The target was a helix-turn-helix transcriptional regulator from Campylobacterota.

Target sequence: MEIFYQDKTYNCSFELAVDMFGGKWKGLVLWNLNNGVMRNGELKRAIPKITQKMLTQTLRDLETHKLITRKVYQVVPPKVEYTITDEAKKLIPILQSIQDWGDYMVSNLTHNASAFEQ

Starting binder sequence: MENLSEKGLELVEILADFSGSKEVEKDIREHFLERVRDAGIKASDVKEVLKVFKKALKEVPDSEKEEKKDLKAMIKLMELAIEALENQ

Computed backbone of the complex, before any changes:
């Protein structure tokens, strides 16, 4: 099955989904925004090691895929707020499962360190 | 902000994407400068907006600490960008 979305083609829905929210940073942004509205600087402080350039690109990608909305306040200083969309909230249980598997792996690293030398 | 040039208004839109940045770290100022250069914004355009923001900073009540921090950070970004644009 060939899927067309936003000038790209995908071989299956799994490929589309990974392109929309996959990678190192998109899930972390959505995870933080599930706790409430945030500004760029707040997100940067909440996500260790993300560079400003990567955050800008990540937010644009998420906005393009309609997983977040960007609200501009026409004041001085200008203020922009990001909000997770209802569609993206459907991803939160999936992100939770990723967290759970990561917690399992961390437990194995601390409990069974010798097992990883196999 | 109705009195700003087209490039001045573009700079304000760029600055909006840096909202809530309390410290001007190296990666923040480098990315800001990259955005400014990509938009074709000149030092004179930055100086135009800087003047508006410095005036706004004088008018912010001391009780609005977060607004003052946002303004100061954006002013610093613009000052650093002017220096870089004039030394290229």
């Amino acid at each position: 099955m060939e899927i067309f979305y936003q000038d790209k083609t995908y071989n299956c829905s799994f490929e589309l989904a990974v392109d929309m929210f996959g990678g190192k940073w998109k899930g972390l942004v959505l995870w933080n925004l599930n706790n409430g509205v945030m500004r760029n600087g707040e997100l940067k402080r909440a996500i260790p090691k993300i560079t400003q350039k990567m955050l800008t690109q990540t937010l644009r990608d998420l906005e393009t895929h309609k997983l977040i909305t960007r609200k501009v306040y026409q004041v001085v200083p200008p203020k922009v707020e990001y909000t997770i969309t209802d569609e993206a909230k459907k991803l939160i249980p999936i992100l939770q499962s990723i967290q759970d598997w990561g917690d399992y792996m961390v437990s194995n690293l601390t409990h069974n360190a010798s097992a990883f030398e196999q | 902000m109705e009195n700003l040039s087209e490039k001045g208004l573009e700079l304000v839109e760029i600055l909006a994407d840096f909202s809530g940045s309390k410290e001007v770290e190296k990666d923040i100022r480098e990315h800001f400068l990259e955005r400014v250069r990509d938009a074709g914004i000149k030092a004179s355009d930055v100086k135009e907006v800087l003047k508006v923001f410095k005036k706004a900073l004088k008018e912010v009540p001391d009780s609005e600490k977060e607004e003052k921090k946002d303004l100061k950070a954006m002013i610093k970004l613009m000052e650093l960008a002017i220096e870089a644009l004039e030394n290229q």

All structures and binding outcomes here were predicted computationally, and none was measured in an experiment.

The first variant was S19T+D27N. In the starting binder, loop residue S19 made a backbone hydrogen bond to target G41 and lay against K79, while D27 in helix 2 formed a salt bridge with target K44 and bonded to the backbone of Q52. Predicted binding was greatly reduced. The binder could no longer be placed reliably on the target, so there were no contacts to explain the result, and the starting design remained the template.

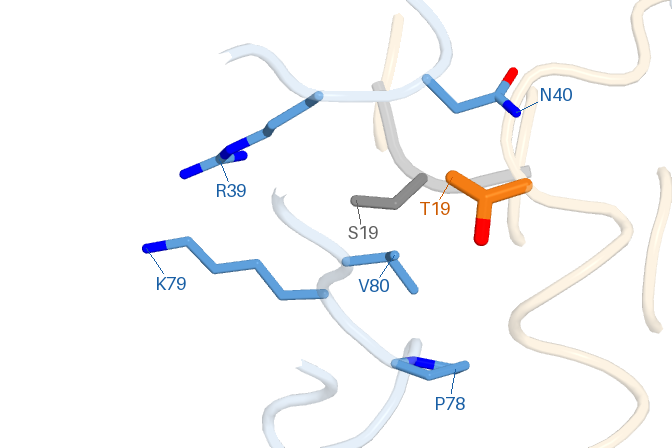
S19T is shown near target N40, K79 and V80, with the old side chain in gray, the new one in orange and target residues in blue. Throughout, dashed lines are the polar contacts of just the one model drawn; the text counts only contacts that most of the models share.

A16G+D17E+S21F altered the end of helix 1 and the following loop. Binder A16 had rested on target P78, D17 had made a backbone hydrogen bond to target N40 and a salt bridge with R70, and S21 had only grazed target G41, R45 and Q52. The variant ranked higher and became the template. G16 now bonded backbone to backbone with target V80, E17 kept the aspartate's partners while also reaching V80, and F21 settled against target N40, G41, K44 and Q52. The ring probably filled space that serine left empty, and glycine may have allowed a closer approach, although the individual contributions could not be separated.

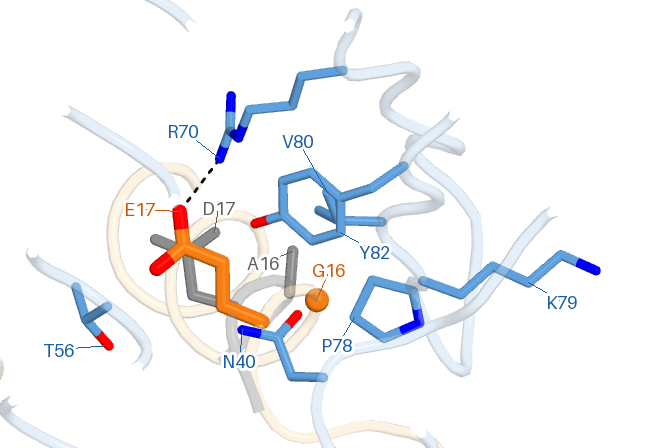
D17E and A16G are shown with target N40, R70, P78 and V80.

In L15F+F53W, two hydrophobic binder residues grew larger. L15 had brushed target P78, and F53 in helix 3 had covered target V76 and P78. The pair was predicted to be harmful. F15 pressed on P78 and W53 kept both partners, but binder G16 lost its bond to target V80, and E17 traded target R70 for R60. The extra bulk may have pushed helix 1 out of position.

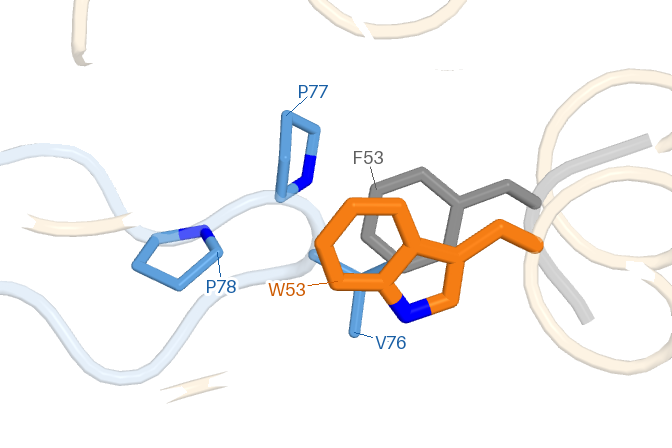
F53W is shown beside target V76, P77 and P78.

Next came E34Q+L71E. Binder E34 in helix 2 had formed a salt bridge with target K53, and L71 in helix 4 had leaned on target P77. This variant ranked lower. Q34 made no lasting contact, E71 stayed against P77, and binder E25 and I28 both lost target K44. Removing a charge pair and placing a carboxylate against a nonpolar proline ring were both plausible costs.

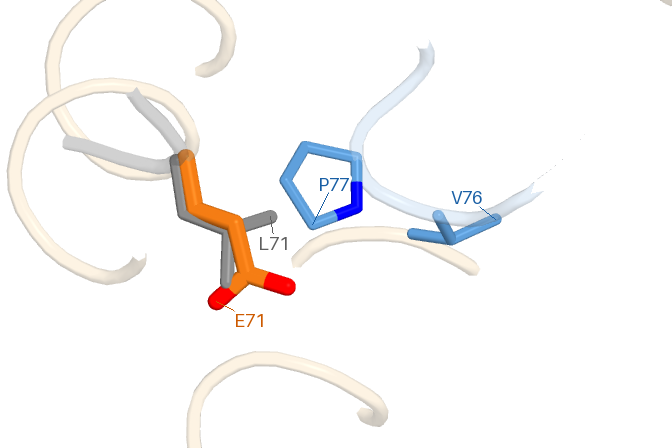
L71E is shown with target V76 and P77.

K22N+I28V replaced a binder loop lysine that lay against the similarly charged target R45, along with a helix 2 isoleucine that touched target K44. Predicted binding was improved, and both substitutions were carried forward in the template. N22 hydrogen-bonded to R45 while still resting against it, and V28 contacted target K44 and Q52. Exchanging charge repulsion for a hydrogen bond was a likely benefit, though the smaller valine may also have fitted better.

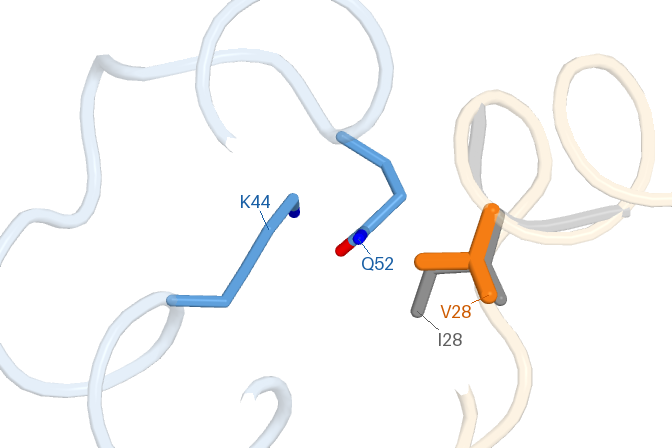
I28V is shown with target K44 and Q52.

A43P+E67A combined a change in helix 3, where binder A43 had no stable target contact, with one in helix 4, where E67 touched target P77. Predicted binding was essentially unchanged, and the template was kept. P43 likewise stayed out of the interface, and A67 still reached P77, which suggested that this contact needed neither the length nor the charge of glutamate.

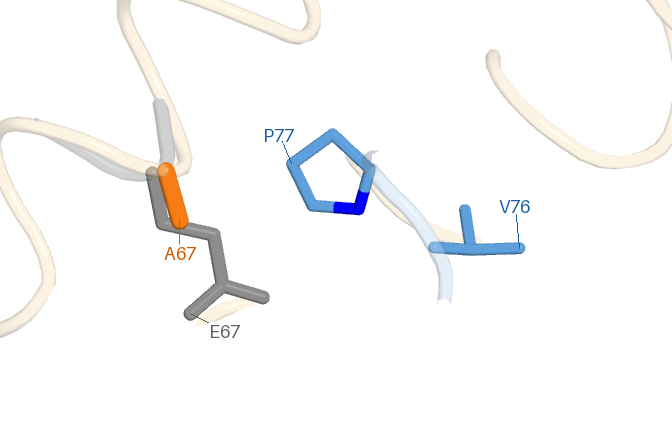
E67A is shown next to target V76 and P77.

With R35N+F53V, the binder gave up an arginine close to the positive target R60 and the ring that covered target V76 and P78. The variant ranked far lower. N35 had no persistent partner, V53 only skimmed target P77, and binder G16 and E17 came away from target V80. Any relief from repulsion was apparently outweighed, perhaps because valine was too short to support the target's hydrophobic loop.

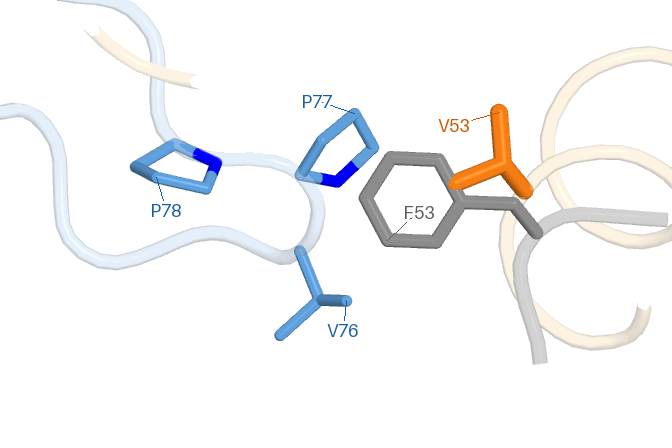
F53V is shown with the target loop of V76, P77 and P78.

E17L+E34K+D70E changed three acidic binder residues, which had formed salt bridges with target R70, K53 and R39, respectively. Together the substitutions were expected to hurt badly. L17 kept its contacts with target N40 and V80 but could not pair with R70, and K34 made no stable contact. E70 held on to R39 while leaving target P77. The loss of negative charges facing a basic surface was the simplest explanation.

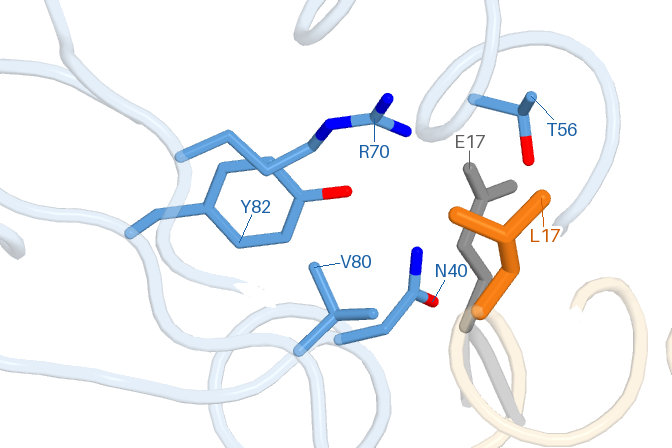
E17L is shown among target N40, R70, V80 and Y82.

The next variant was F18P+G20T+D70L. Binder F18 had only brushed target Q52, the backbone of G20 had bonded to target R45, and D70 had engaged target R39 and P77. Predicted binding fell sharply. T20 lost contact, L70 retained only P77, and the backbone of P18 bonded to R39, while binder E17 and S19 lost their bonds to target N40 and G41. Proline and threonine both restrict the backbone, so they may have reshaped the turn out of helix 1.

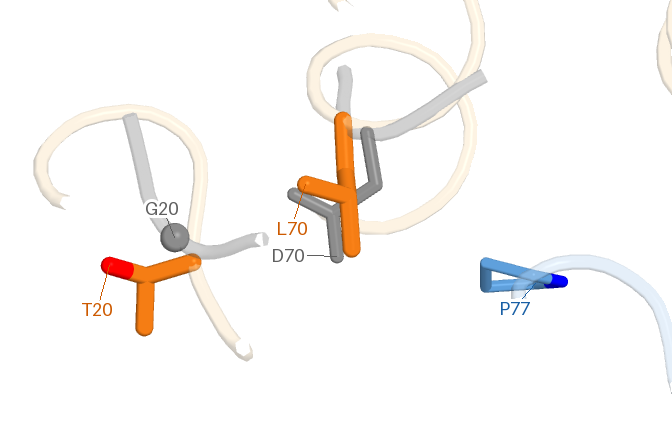
D70L and G20T are shown with target P77, the old binder overlaid on the new pose.

F21Q+V28Y exchanged the binder ring that lay across target N40, G41, K44 and Q52, and the valine that shared K44 and Q52 with it. This combination was predicted to be very harmful. Q21 touched G41 and hydrogen-bonded to Q52, while Y28 touched only Q52. Neither reached K44, and binder N22 separated from target R45. Glutamine probably could not replace the broad face of the ring, and tyrosine may have been too large for position 28.

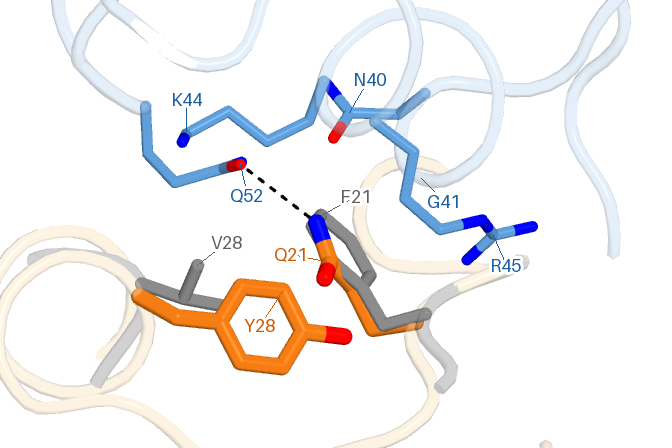
F21Q and V28Y are shown with target N40, G41, K44 and Q52.

In E17R+G20A+F21Y, the original binder residues had supplied the salt bridge to target R70, the backbone bond to R45 and the ring contact around G41. The variant ranked far below the template. R17 put a positive charge beside R70, A20 pressed against target R39 and E42, and Y21 hydrogen-bonded to target Q52, while binder N22 lost its hydrogen bond to R45. Charge repulsion was a likely cause, although the other substitutions could have contributed.

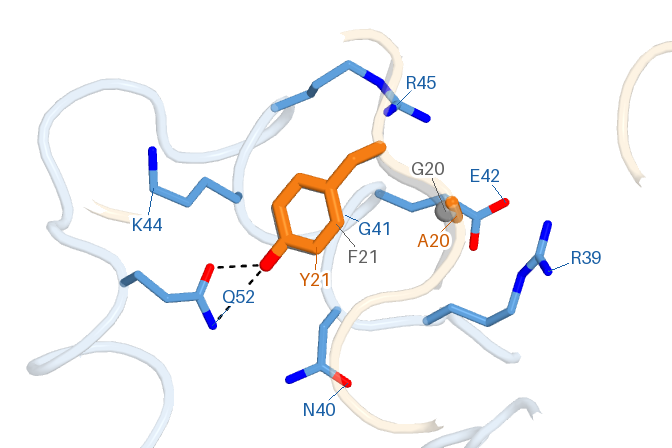
F21Y and G20A are shown with target R39, G41, E42, R45 and Q52.

S19D+F21Y paired that same ring substitution with a change to the binder serine that contacted target G41 and K79. Predicted binding was reduced. D19 kept the G41 bond, formed a salt bridge with target R39 and bonded to the backbone of V80, and Y21 hydrogen-bonded to target N40 and Q52. However, binder G16 and E17 lost V80, and N22 lost its bond to target R45. The new polar contacts seemed not to repay those they displaced.

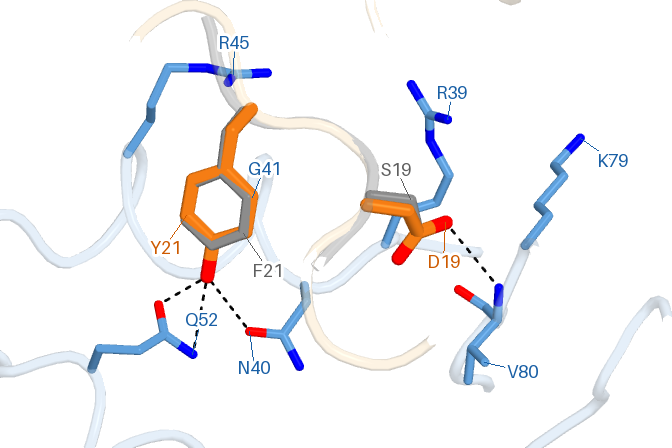
F21Y and S19D are shown with target R39, N40, Q52 and V80.

E17Q+E25S+R35F removed three charges from the binder. E17 had engaged target N40, R70 and V80, loop residue E25 had paired with target K44, and R35 had sat near target R60. The set was expected to hurt. F35 found target T56, but Q17 barely reached its former partners and S25 had none. Binder D27 and E34 also lost their salt bridges, so weaker electrostatic attraction probably outweighed the new packing.

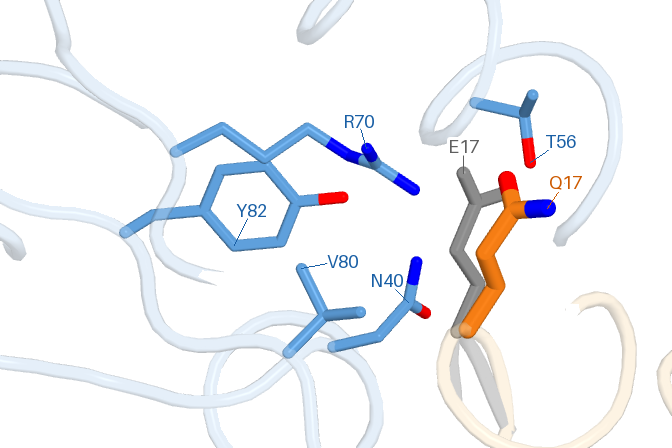
E17Q is shown with target N40, R70 and V80.

S19A+H31V+L71H spanned the interface. Binder S19 had contacted target G41 and K79, H31 in helix 2 had nestled among target Q52, K53 and T56 with a hydrogen bond to the threonine, and L71 had rested on target P77. A large drop in predicted binding followed. V31 kept only K53, H71 stayed on P77, and the loop shifted so that the backbones of binder A19 and G20 bonded to target N40 and G41. Binder E17 also lost target R70 and V80. Both the slipped loop and the missing histidine contacts may have mattered.

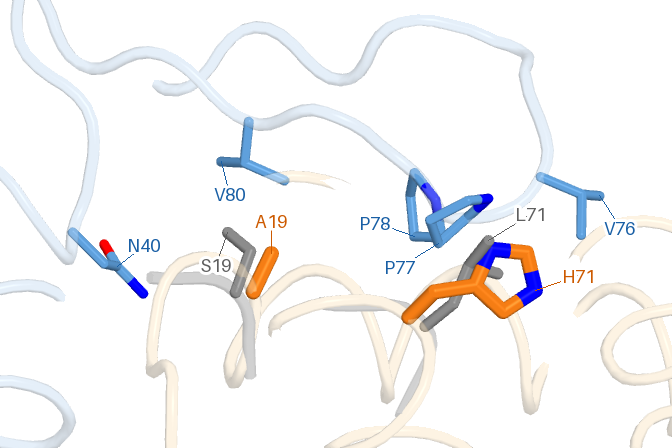
S19A and L71H are shown with target N40, P77 and V80, the old binder superimposed on the new pose.

E25D+D70Q shortened the binder acid that paired with target K44 and neutralized the one that paired with target R39. The substitutions were predicted to be harmless, though they were not adopted. D25 scarcely reached K44, Q70 kept only its contact with target P77, and binder D27 gained packing against target T51 and Q52. The lost salt bridges appeared dispensable here, perhaps because D27 already supplied a partner for K44 and the new packing offered some compensation.

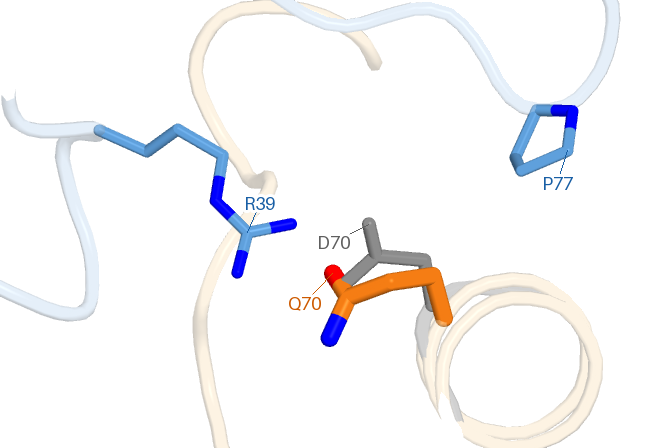
D70Q is shown with target R39 and P77.

G20Q+M74Q replaced the binder glycine whose backbone bonded to target R45 and a helix 4 methionine that lay over target P77 and P78. The variant ranked lower. Q20 kept the bond and added contacts with target R39, G41 and E42, but binder E17 and F21 lost target N40, and Q74 hardly touched the prolines. A side chain at position 20 may have displaced its neighbors, while glutamine probably made a poorer hydrophobic cover than methionine.

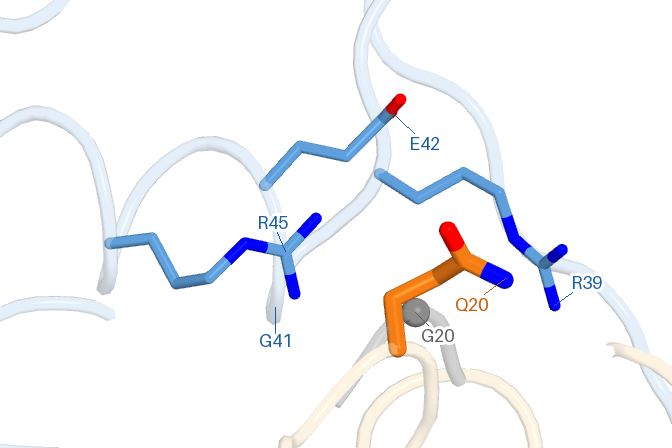
G20Q is shown with target R39, G41, E42 and R45.

In E17S+G20F, the binder glutamate that reached target R70 and V80 became smaller, and the glycine beside target R45 became much larger. Predicted binding was strongly reduced. The backbone of S17 bonded to target N40 and Q52, F20 found no stable partner, and binder G16 and S19 lost their backbone bonds to target V80 and G41. Binder E13 took over R70, which suggested that helix 1 had slid into a less favorable position.

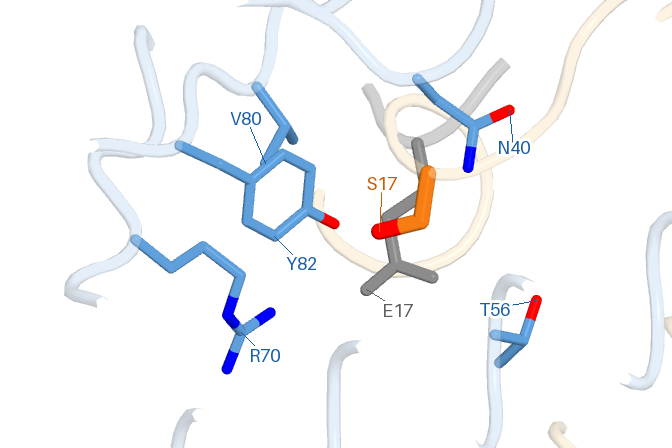
E17S is shown with target N40, R70, V80 and Y82.

S19G+V28F removed the binder serine side chain beside target K79 and enlarged the valine that touched target K44 and Q52. The result ranked much lower. G19 preserved the backbone bond to target G41, but F28 contacted only Q52, and binder F21 lost target N40 and K44. As with tyrosine earlier, an aromatic residue at position 28 may have crowded the site, and the added glycine may have loosened the loop.

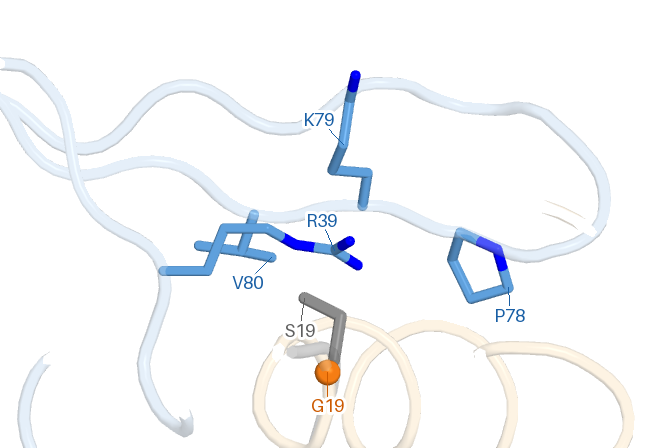
S19G is shown with target R39, P78, K79 and V80.

The best design overall was the template carrying A16G+D17E+S21F+K22N+I28V, which ranked higher than the starting binder and had a confidently predicted interface.

Final binder sequence: MENLSEKGLELVEILGEFSGFNEVEKDVREHFLERVRDAGIKASDVKEVLKVFKKALKEVPDSEKEEKKDLKAMIKLMELAIEALENQ

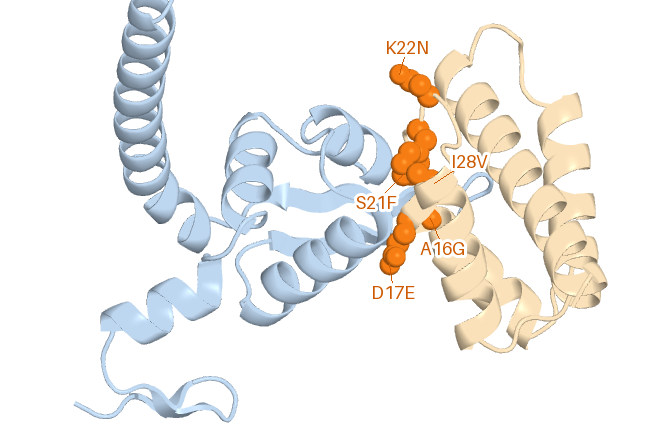
The whole final complex is shown with the target in pale blue, the binder in pale orange and the side chains that differ from the start as orange spheres.

Because substitutions always came in groups, the preferences at single positions remained inferences. The predictions chiefly favored a close fit of binder residues 16 to 22 against the target: glycine at 16 beside V80, glutamate at 17 for R70, serine at 19 and glycine at 20 for backbone bonds to G41 and R45, phenylalanine at 21 across N40, G41, K44 and Q52, and a neutral hydrogen-bonding residue at 22 beside R45. In binder helix 2, they favored a compact hydrophobic residue at 28, histidine at 31, and acids at 27 and 34 facing target K44 and K53. Binder F53, L71 and M74 supplied the preferred nonpolar cover for the target loop from V76 to P78, whereas binder positions 25, 43, 67 and 70 tolerated some change.

The changes to avoid in the binder, by these predictions, were losing the acid at 17 or 34, replacing S19 or F21, adding a side chain at 20, placing an aromatic ring at 28, resizing F53, and making 71 or 74 polar. New contacts generally did not pay when they came at the cost of the backbone hydrogen bonds around the end of helix 1.